The starting design was a nanobody modelled against a largely helical face of the Granulicatella UPF0342 protein HMPREF0446_00817.

Target sequence: MSNLYDTANQLERELRQSEEFAAVKSAFEAVQQSEEAKALFEEFRDMNAKFLQKQVNGEELTEEDSTYANDLYQKASSNEAIQTLMQAEQRLNTVMQDINRILTTSLQELYQ

Starting binder: QVQLQESGGGLVQAGGSLRLSCAASGSSISNDTVGWYRQAPGKEREFVAAITSDGITRYRDSVKGRFTISRDNAKNTVYLQMNSLKPEDTAVYYCAAYNPAALFVQTYWGQGTQVTVSS

The two are predicted to dock like this:
Amino acid sequence: MSNLYDTANQLERELRQSEEFAAVKSAFEAVQQSEEAKALFEEFRDMNAKFLQKQVNGEELTEEDSTYANDLYQKASSNEAIQTLMQAEQRLNTVMQDINRILTTSLQELYQ
Amino acid sequence: QVQLQESGGGLVQAGGSLRLSCAASGSSISNDTVGWYRQAPGKEREFVAAITSDGITRYRDSVKGRFTISRDNAKNTVYLQMNSLKPEDTAVYYCAAYNPAALFVQTYWGQGTQVTVSS
Repeated sequence: MSNLYDTANQLERELRQSEEFAAVKSAFEAVQQSEEAKALFEEFRDMNAKFLQKQVNGEELTEEDSTYANDLYQKASSNEAIQTLMQAEQRLNTVMQDINRILTTSLQELYQ
Repeated sequence: QVQLQESGGGLVQAGGSLRLSCAASGSSISNDTVGWYRQAPGKEREFVAAITSDGITRYRDSVKGRFTISRDNAKNTVYLQMNSLKPEDTAVYYCAAYNPAALFVQTYWGQGTQVTVSS
């Protein structure tokens, strides 16, 4: 007899074994092997931490913040290793959104 | 990949009301923080209001109590209800969205909608 937690653990195991997860893992490893790509990734991580801290502190993103983020995004998009990681992450996020939609559909329909 | 379209601007007399809409297409903004910004001629673009994905709102002090930001994720749309409008609220209003949890954050901007408040 399975319960919801056993089923959820099976889902996590299958997700971890998925092509989408493997693509993210492989792309991240490639980023870590390139000094240029690694530096860009770290700059993104630092920027994300700054933006998260602003949100926690109730501070707004400024136009300067937005310009910086979009300039960094454009630079990162031209780096092949980073671009591969961006594409892989997007595909995995699509799978995650689809799973979430499945899990929440009946509850959303109930509370319409 | 996300495209934002503002609507609802126009000319209104002081004391009047307008409701701005920011409709998203291409992808869902339900996980995004969405903000309204405005820019008057010759001035820098300034923050007006924002709403997080879980509904937490923030406002510029000068609009608190007059403006209300809300979201309707089923319609992929964010609203700014503007009441008790003043001539100093005259500006082009822009919406912007970003997902603070994304690994690679990108901010999307609409093209803007003109709000003109006459005395």

The binder's CDR3 lay across the target helices, with Leu103 and Phe104 near target Phe41, and Thr107 beside target Ser66 and Asn70. Binder Arg58 in CDR2 and framework residues Tyr37 and Phe47 met the target loop carrying Gly58, Glu60 and Leu61. Numbering here is sequential along each chain and follows no antibody scheme. Every structure and binding outcome below came from computation, not experiment.

The first mutant combined N31Y, R58T and A102T. In CDR1, Asn31 had grazed target Gln97, while Arg58 had formed a salt bridge with target Glu60 and the Ala102 backbone had hydrogen-bonded to target Asn48. The set was predicted to be harmful. No reliable pose emerged, though a looser hold on the target loop may have contributed.

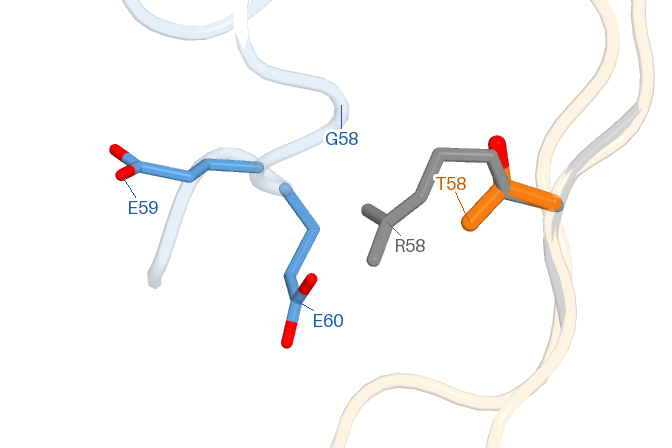
R58T overlaid on the parent pose near target Gly58, Glu59 and Glu60, with the old side chain gray, the new one orange and target residues blue. Only one of the repeated predictions is pictured each time, with dashes for its possible hydrogen bonds; the description keeps to bonds found in a majority of the models.

L103R replaced a leucine that rested against target Phe41 and Glu89 and bonded through its backbone to target Asn48. This was computed to be favorable, and the mutant became the parent sequence. Arginine kept those contacts and added a salt bridge to Glu89, probably benefiting from a nonpolar stem that ends in a positive charge.

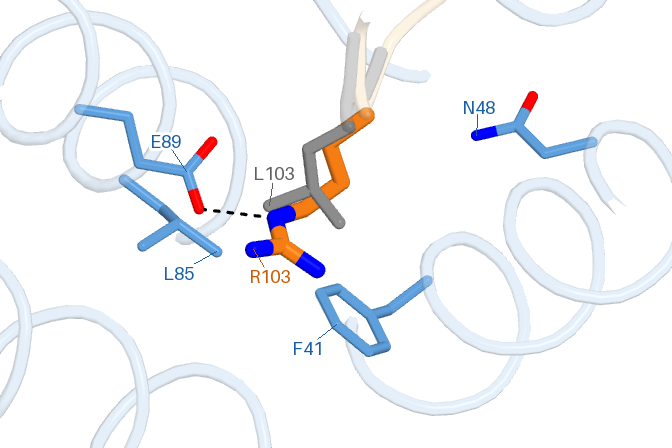
L103R beside target Phe41, Asn48 and Glu89.

Next came Y98W, A102Q and T107Y, at positions that had touched target Leu61, Asn48, and Ser66 with Asn70, respectively. The calculation favored this mutant, and all three replacements were carried forward. Trp98 and Gln102 made only light contact, but Tyr107 reached target Phe51, Leu61 and Ala69, and binder Arg45 gained a salt bridge to target Glu63. Either gain could have helped, but no replacement was tested alone.

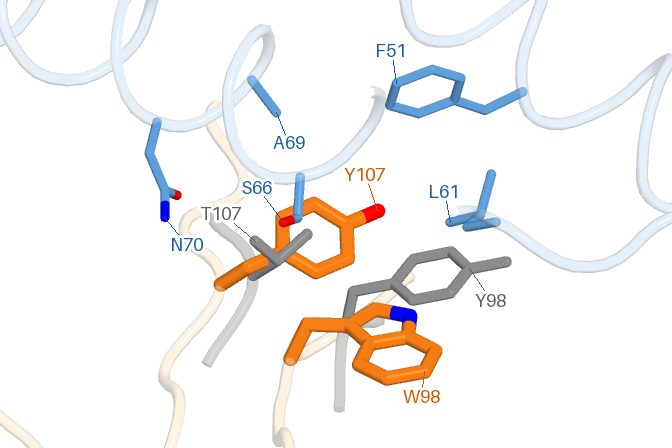
T107Y and Y98W near target Phe51, Leu61, Ser66 and Ala69.

W98F, F104N and Q106N were made together. Trp98 had brushed target Leu61, Gln106 had leaned on target Tyr73, and Phe104 had filled a pocket of target Phe41, Phe44, Tyr73, Ile82, Leu85 and Met86. The predicted effect was strongly negative. The complex could not be placed with confidence, plausibly because a small polar amide suits that hydrophobic pocket poorly.

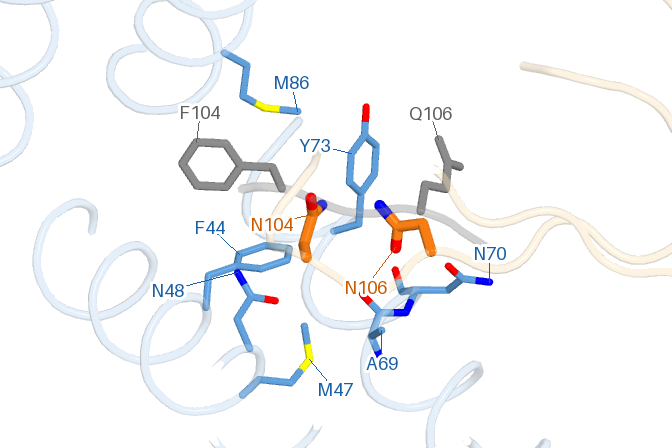
F104N and Q106N on the parent pose, near target Phe44, Tyr73 and Met86.

R103Q, Q106T and Y107S altered the side chains facing target Glu89, Tyr73 and Leu61, respectively. By the model, this mutant was far less likely to bind. It had no dependable pose, so the cost of losing charge and bulk together could only be suspected.

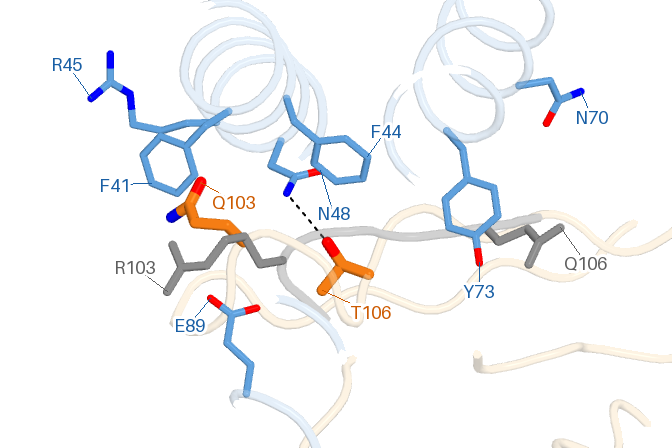
R103Q and Q106T with target Phe41, Tyr73 and Glu89.

R103S, F104P and Y107F changed the partner of target Glu89, the pocket residue and the ring over target Leu61. The combination was computed to be highly unfavorable. Ser103 hydrogen-bonded to target Asn48 but made no salt bridge, Pro104 missed target Phe41, Ile82 and Leu85, and Phe107 kept most of tyrosine's contacts. The first two replacements seemed the likelier causes.

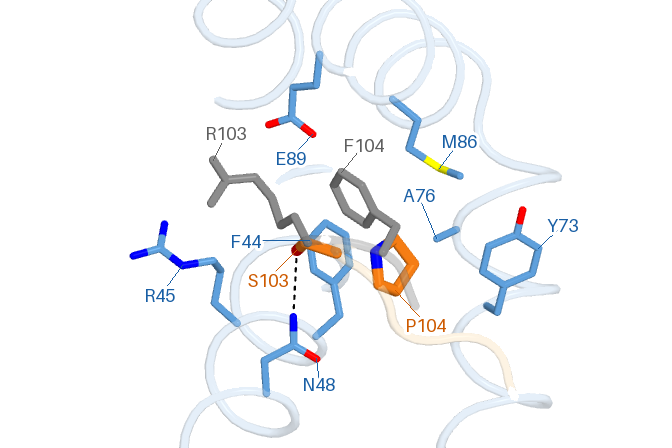
F104P and R103S among target Phe44, Asn48, Tyr73 and Glu89.

In the mutant carrying Q102A, Q106R and Y107V, the outgoing residues had skimmed target Asn48, rested on target Tyr73 and covered the patch around target Leu61. The predicted effect was positive, making this the new parent sequence. Ala102 regained its backbone bond to Asn48, Arg106 stayed on Tyr73, and Val107 held target Ser66 and Asn70. The restored bond may have helped, and tyrosine's wider reach appeared dispensable.

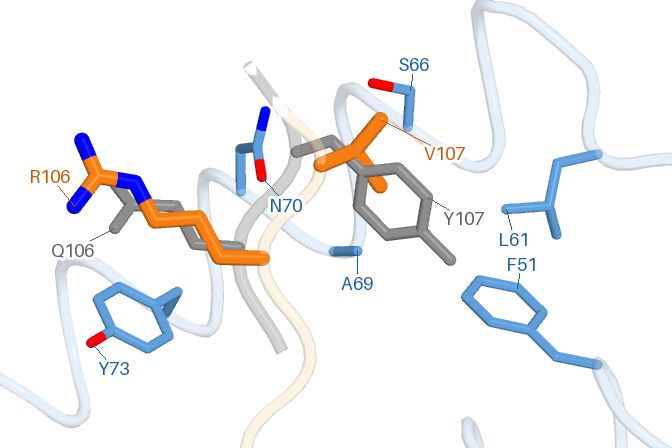
Y107V and Q106R near target Ser66, Asn70 and Tyr73.

R103K, F104V and R106K exchanged the arginines on target Glu89 and Tyr73, along with the ring in the pocket. The calculation strongly disfavored the mutant and found no convincing pose. Since both charges were conserved, an underfilled pocket was a reasonable explanation.

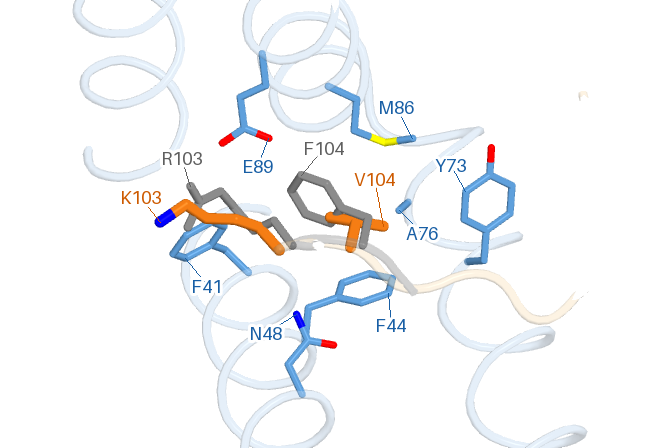
F104V and R103K beside target Phe41, Phe44 and Glu89.

F104V was then combined with V105H and R106Q. Next to the pocket-bound Phe104, Val105 had sat loosely among target Phe44, Met47, Asn48, Ala69 and Tyr73, and Arg106 had lain on that tyrosine. These replacements were predicted to be very harmful. The pose was unresolved, and valine at 104 was again a suspect.

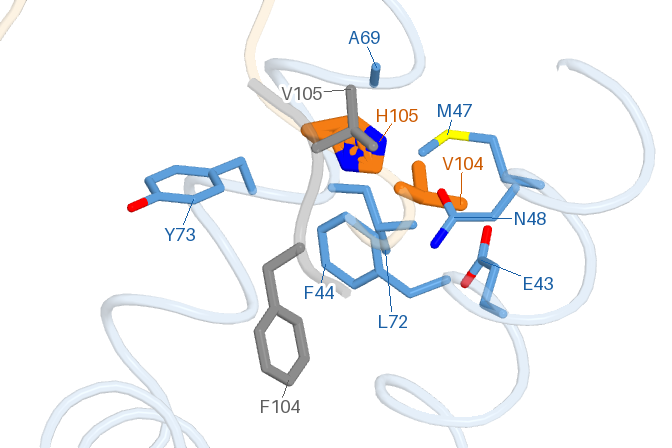
F104V and V105H on the parent pose, near target Phe44, Met47 and Tyr73.

F104L changed only the pocket residue. By the model, binding became much less likely. Leucine touched target Phe44, Tyr73, Ala76 and Met86 but missed Phe41, Ile82 and Leu85, while binder Arg103 lost its packing against target Glu89. Hydrophobicity alone seemed insufficient without the reach and flat shape of a phenyl ring.

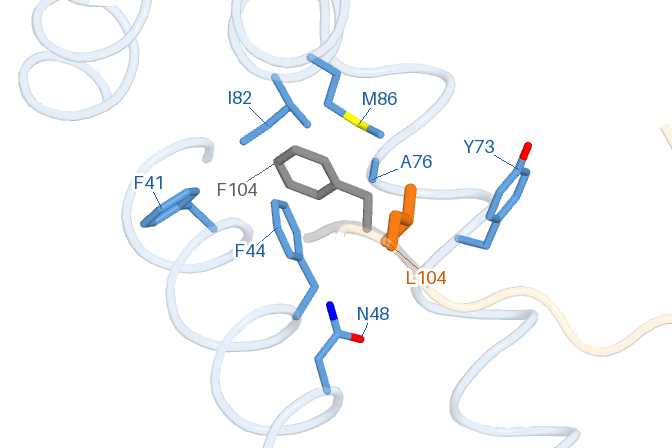
F104L among target Phe41, Phe44, Tyr73, Ile82 and Met86.

V105W enlarged the valine lying loosely near target Met47 and Ala69. It was predicted to be harmless but no better, and the parent sequence was kept. Tryptophan pressed against target Met47, Phe51, Leu61 and Ala69 and hydrogen-bonded to target Asn48. These added contacts did not explain the unchanged outcome.

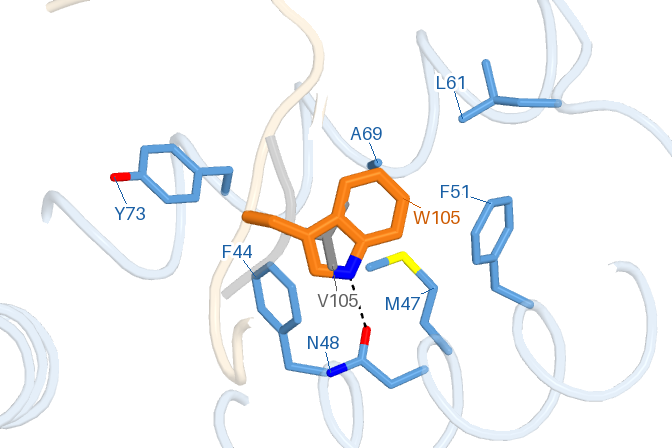
V105W near target Met47, Asn48, Phe51 and Leu61.

R103I, F104S and V107Y replaced the residues meeting target Glu89, the pocket and target Ser66. The predicted effect was large and negative, and no trustworthy pose was obtained. Tyr107 had been acceptable earlier, which pointed toward the missing ring at 104, perhaps compounded by the missing charge at 103.

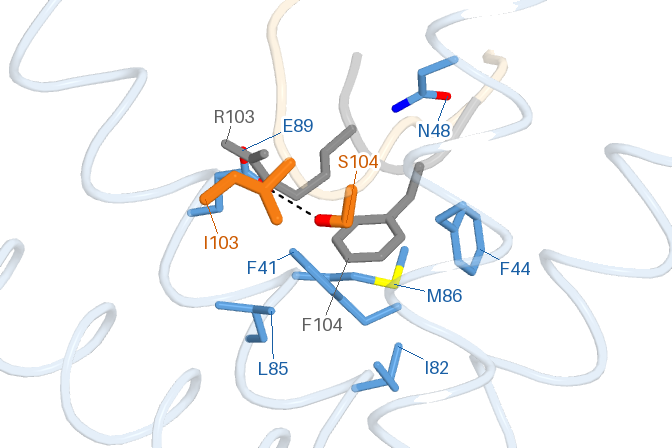
R103I and F104S with target Phe41, Ile82, Leu85 and Glu89.

A50Y, V105Y and R106W introduced three aromatic side chains. Ala50 in CDR2 had just reached target Glu60, Val105 had grazed target Met47 and its neighbors, and Arg106 had rested on target Tyr73. The mutant was computed to be very unfavorable. Crowding was possible, but there was no reliable pose to show where.

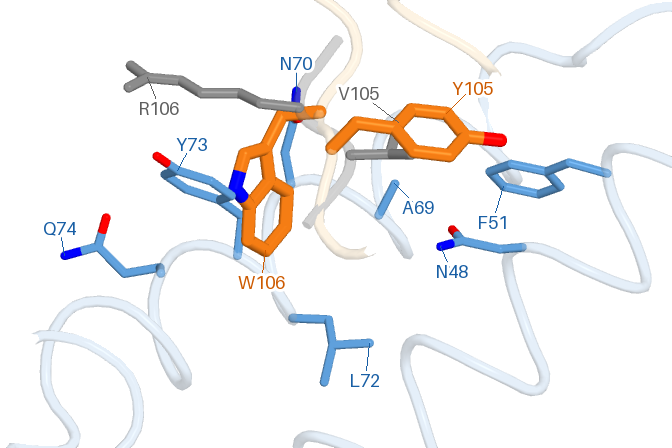
R106W and V105Y on the parent pose, near target Phe51, Asn70 and Tyr73.

On its own, R106W changed just the side chain lying on target Tyr73. It too was strongly disfavored by the calculation, with the binding mode left uncertain. This replacement could therefore account for the preceding result, perhaps because a broad, rigid indole cannot fit where a flexible chain does.

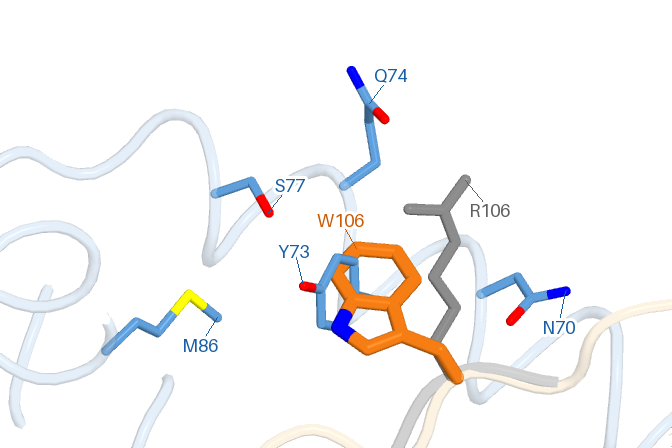
R106W on the parent pose, beside target Asn70, Tyr73 and Gln74.

R58P, R103K and V105F altered the arginines paired with target Glu60 and Glu89 and the valine near target Met47. The model judged this mutant less likely to bind. Phe105 gained hydrophobic contacts, but both salt bridges disappeared and binder Glu44 came close to target Glu64. Poorer electrostatics probably outweighed the extra packing.

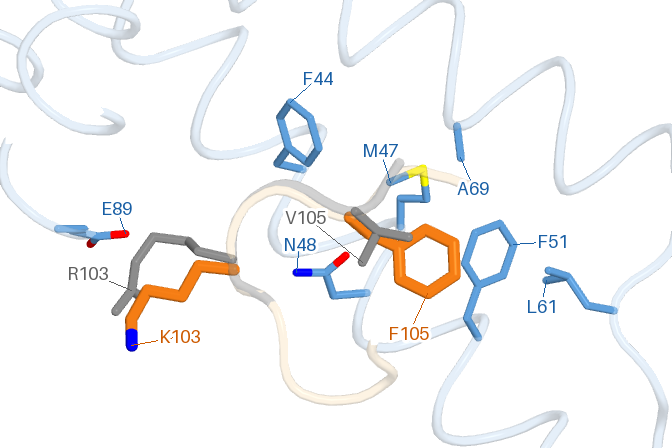
V105F and R103K near target Met47, Phe51 and Glu89.

R58N, F104Y and V105L involved the partner of target Glu60, the pocket ring and its loosely held neighbor. Together they were predicted to be highly harmful. The binder shifted, Asn58 lost steady contact, Leu105 met target Phe51, and Tyr104 bonded to target Glu89 instead of filling the pocket. Its hydroxyl may have been too costly to bury.

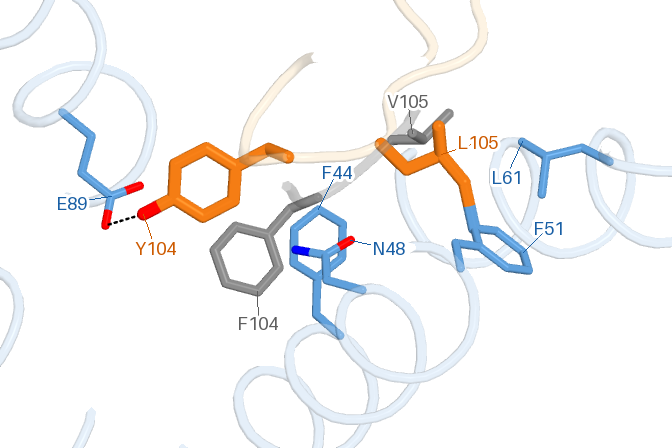
F104Y and V105L near target Phe44, Phe51 and Glu89, with the old binder laid onto the new pose.

R103F put a ring in place of the arginine on target Phe41 and Glu89. The predicted effect was neutral, so the parent sequence stayed. Phe103 lay against the target's Phe41, Phe44 and Arg45 and kept the backbone bond to target Asn48. New packing apparently offset the lost salt bridge.

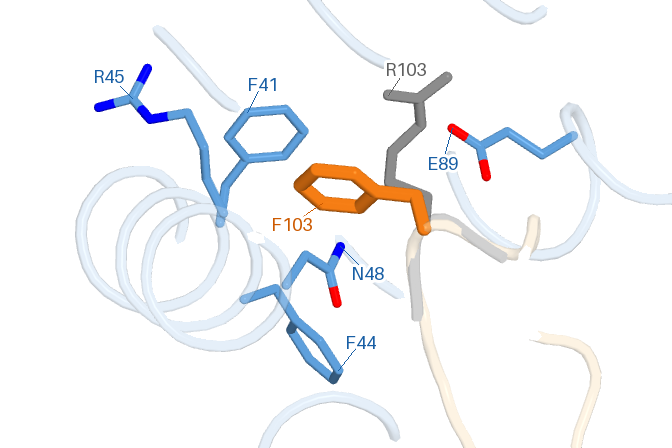
R103F beside target Phe41, Phe44, Arg45 and Glu89.

R58E, R103Y and R106E removed the arginines facing target Glu60, Glu89 and Tyr73. This mutant was computed to be strongly unfavorable. Tyr103 settled much as phenylalanine had and Glu106 remained on Tyr73, but Glu58 now sat near the like-charged Glu60. Repulsion was a likely contributor.

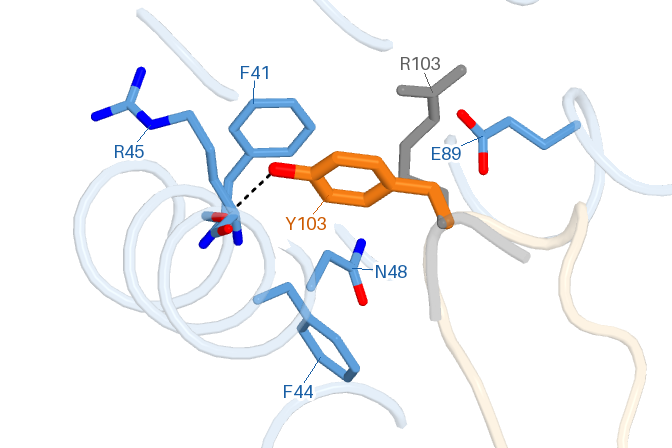
R103Y beside target Phe41, Phe44, Arg45 and Asn48.

R58N, V105L and R106K changed the residues near target Glu60, Met47 and Tyr73. The calculation neither favored nor disfavored them, and they were not retained. Asn58 hydrogen-bonded to Glu60, Leu105 made only glancing contacts, and Lys106 stayed on Tyr73. Tolerance of R58N and V105L here implicated F104Y in the earlier mutant that shared them.

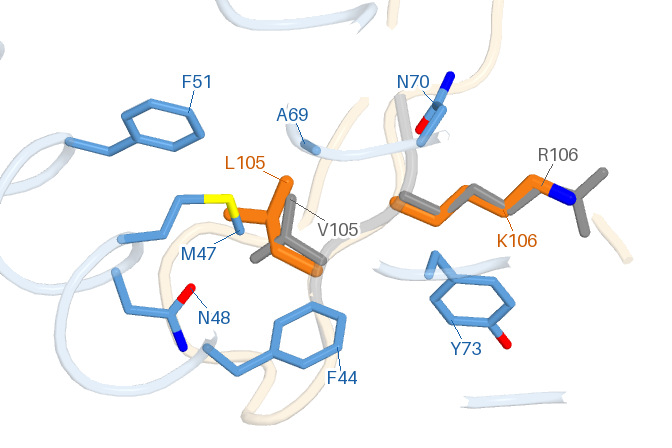
V105L and R106K near target Met47, Ala69 and Tyr73.

The best design overall carried Y98W, L103R, Q106R and T107V relative to the start. By the model it was far more likely to bind, and its interface was predicted with confidence.

Final binder: QVQLQESGGGLVQAGGSLRLSCAASGSSISNDTVGWYRQAPGKEREFVAAITSDGITRYRDSVKGRFTISRDNAKNTVYLQMNSLKPEDTAVYYCAAWNPAARFVRVYWGQGTQVTVSS

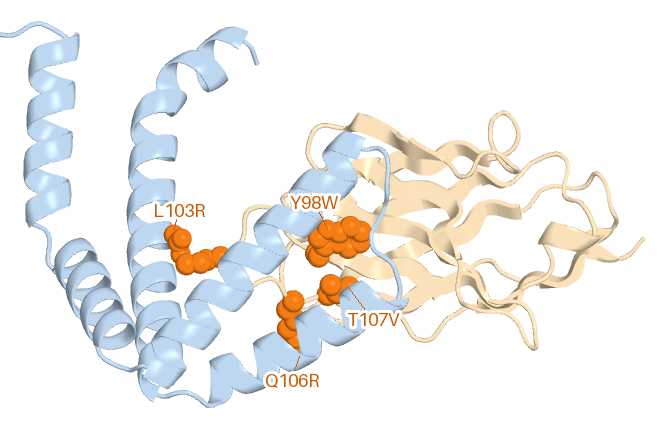
The final complex, with the target pale blue, the binder pale orange and side chains that differ from the start as orange spheres.

Above all, the predictions favored phenylalanine at binder position 104, filling the target's hydrophobic pocket. Even leucine was strongly disfavored there, as was every mutant with a smaller or more polar residue. Position 103 suited either arginine, reaching target Glu89, or phenylalanine, lying on the nearby aromatics. Position 106 accepted a long, flexible chain such as arginine or lysine against target Tyr73, but not tryptophan.

Around this core, the favored design used small residues at 102 and 107, with backbone bonds to target Asn48 and Asn70, while binder Tyr37, Arg45, Phe47, Trp98 and Trp109 held the target from Glu60 to Ser66. Position 58 appeared to prefer a hydrogen-bond donor that could reach target Glu60, and acidic side chains near the target's glutamates seemed best avoided. Extra bulk at 105 added contacts without improving predicted binding.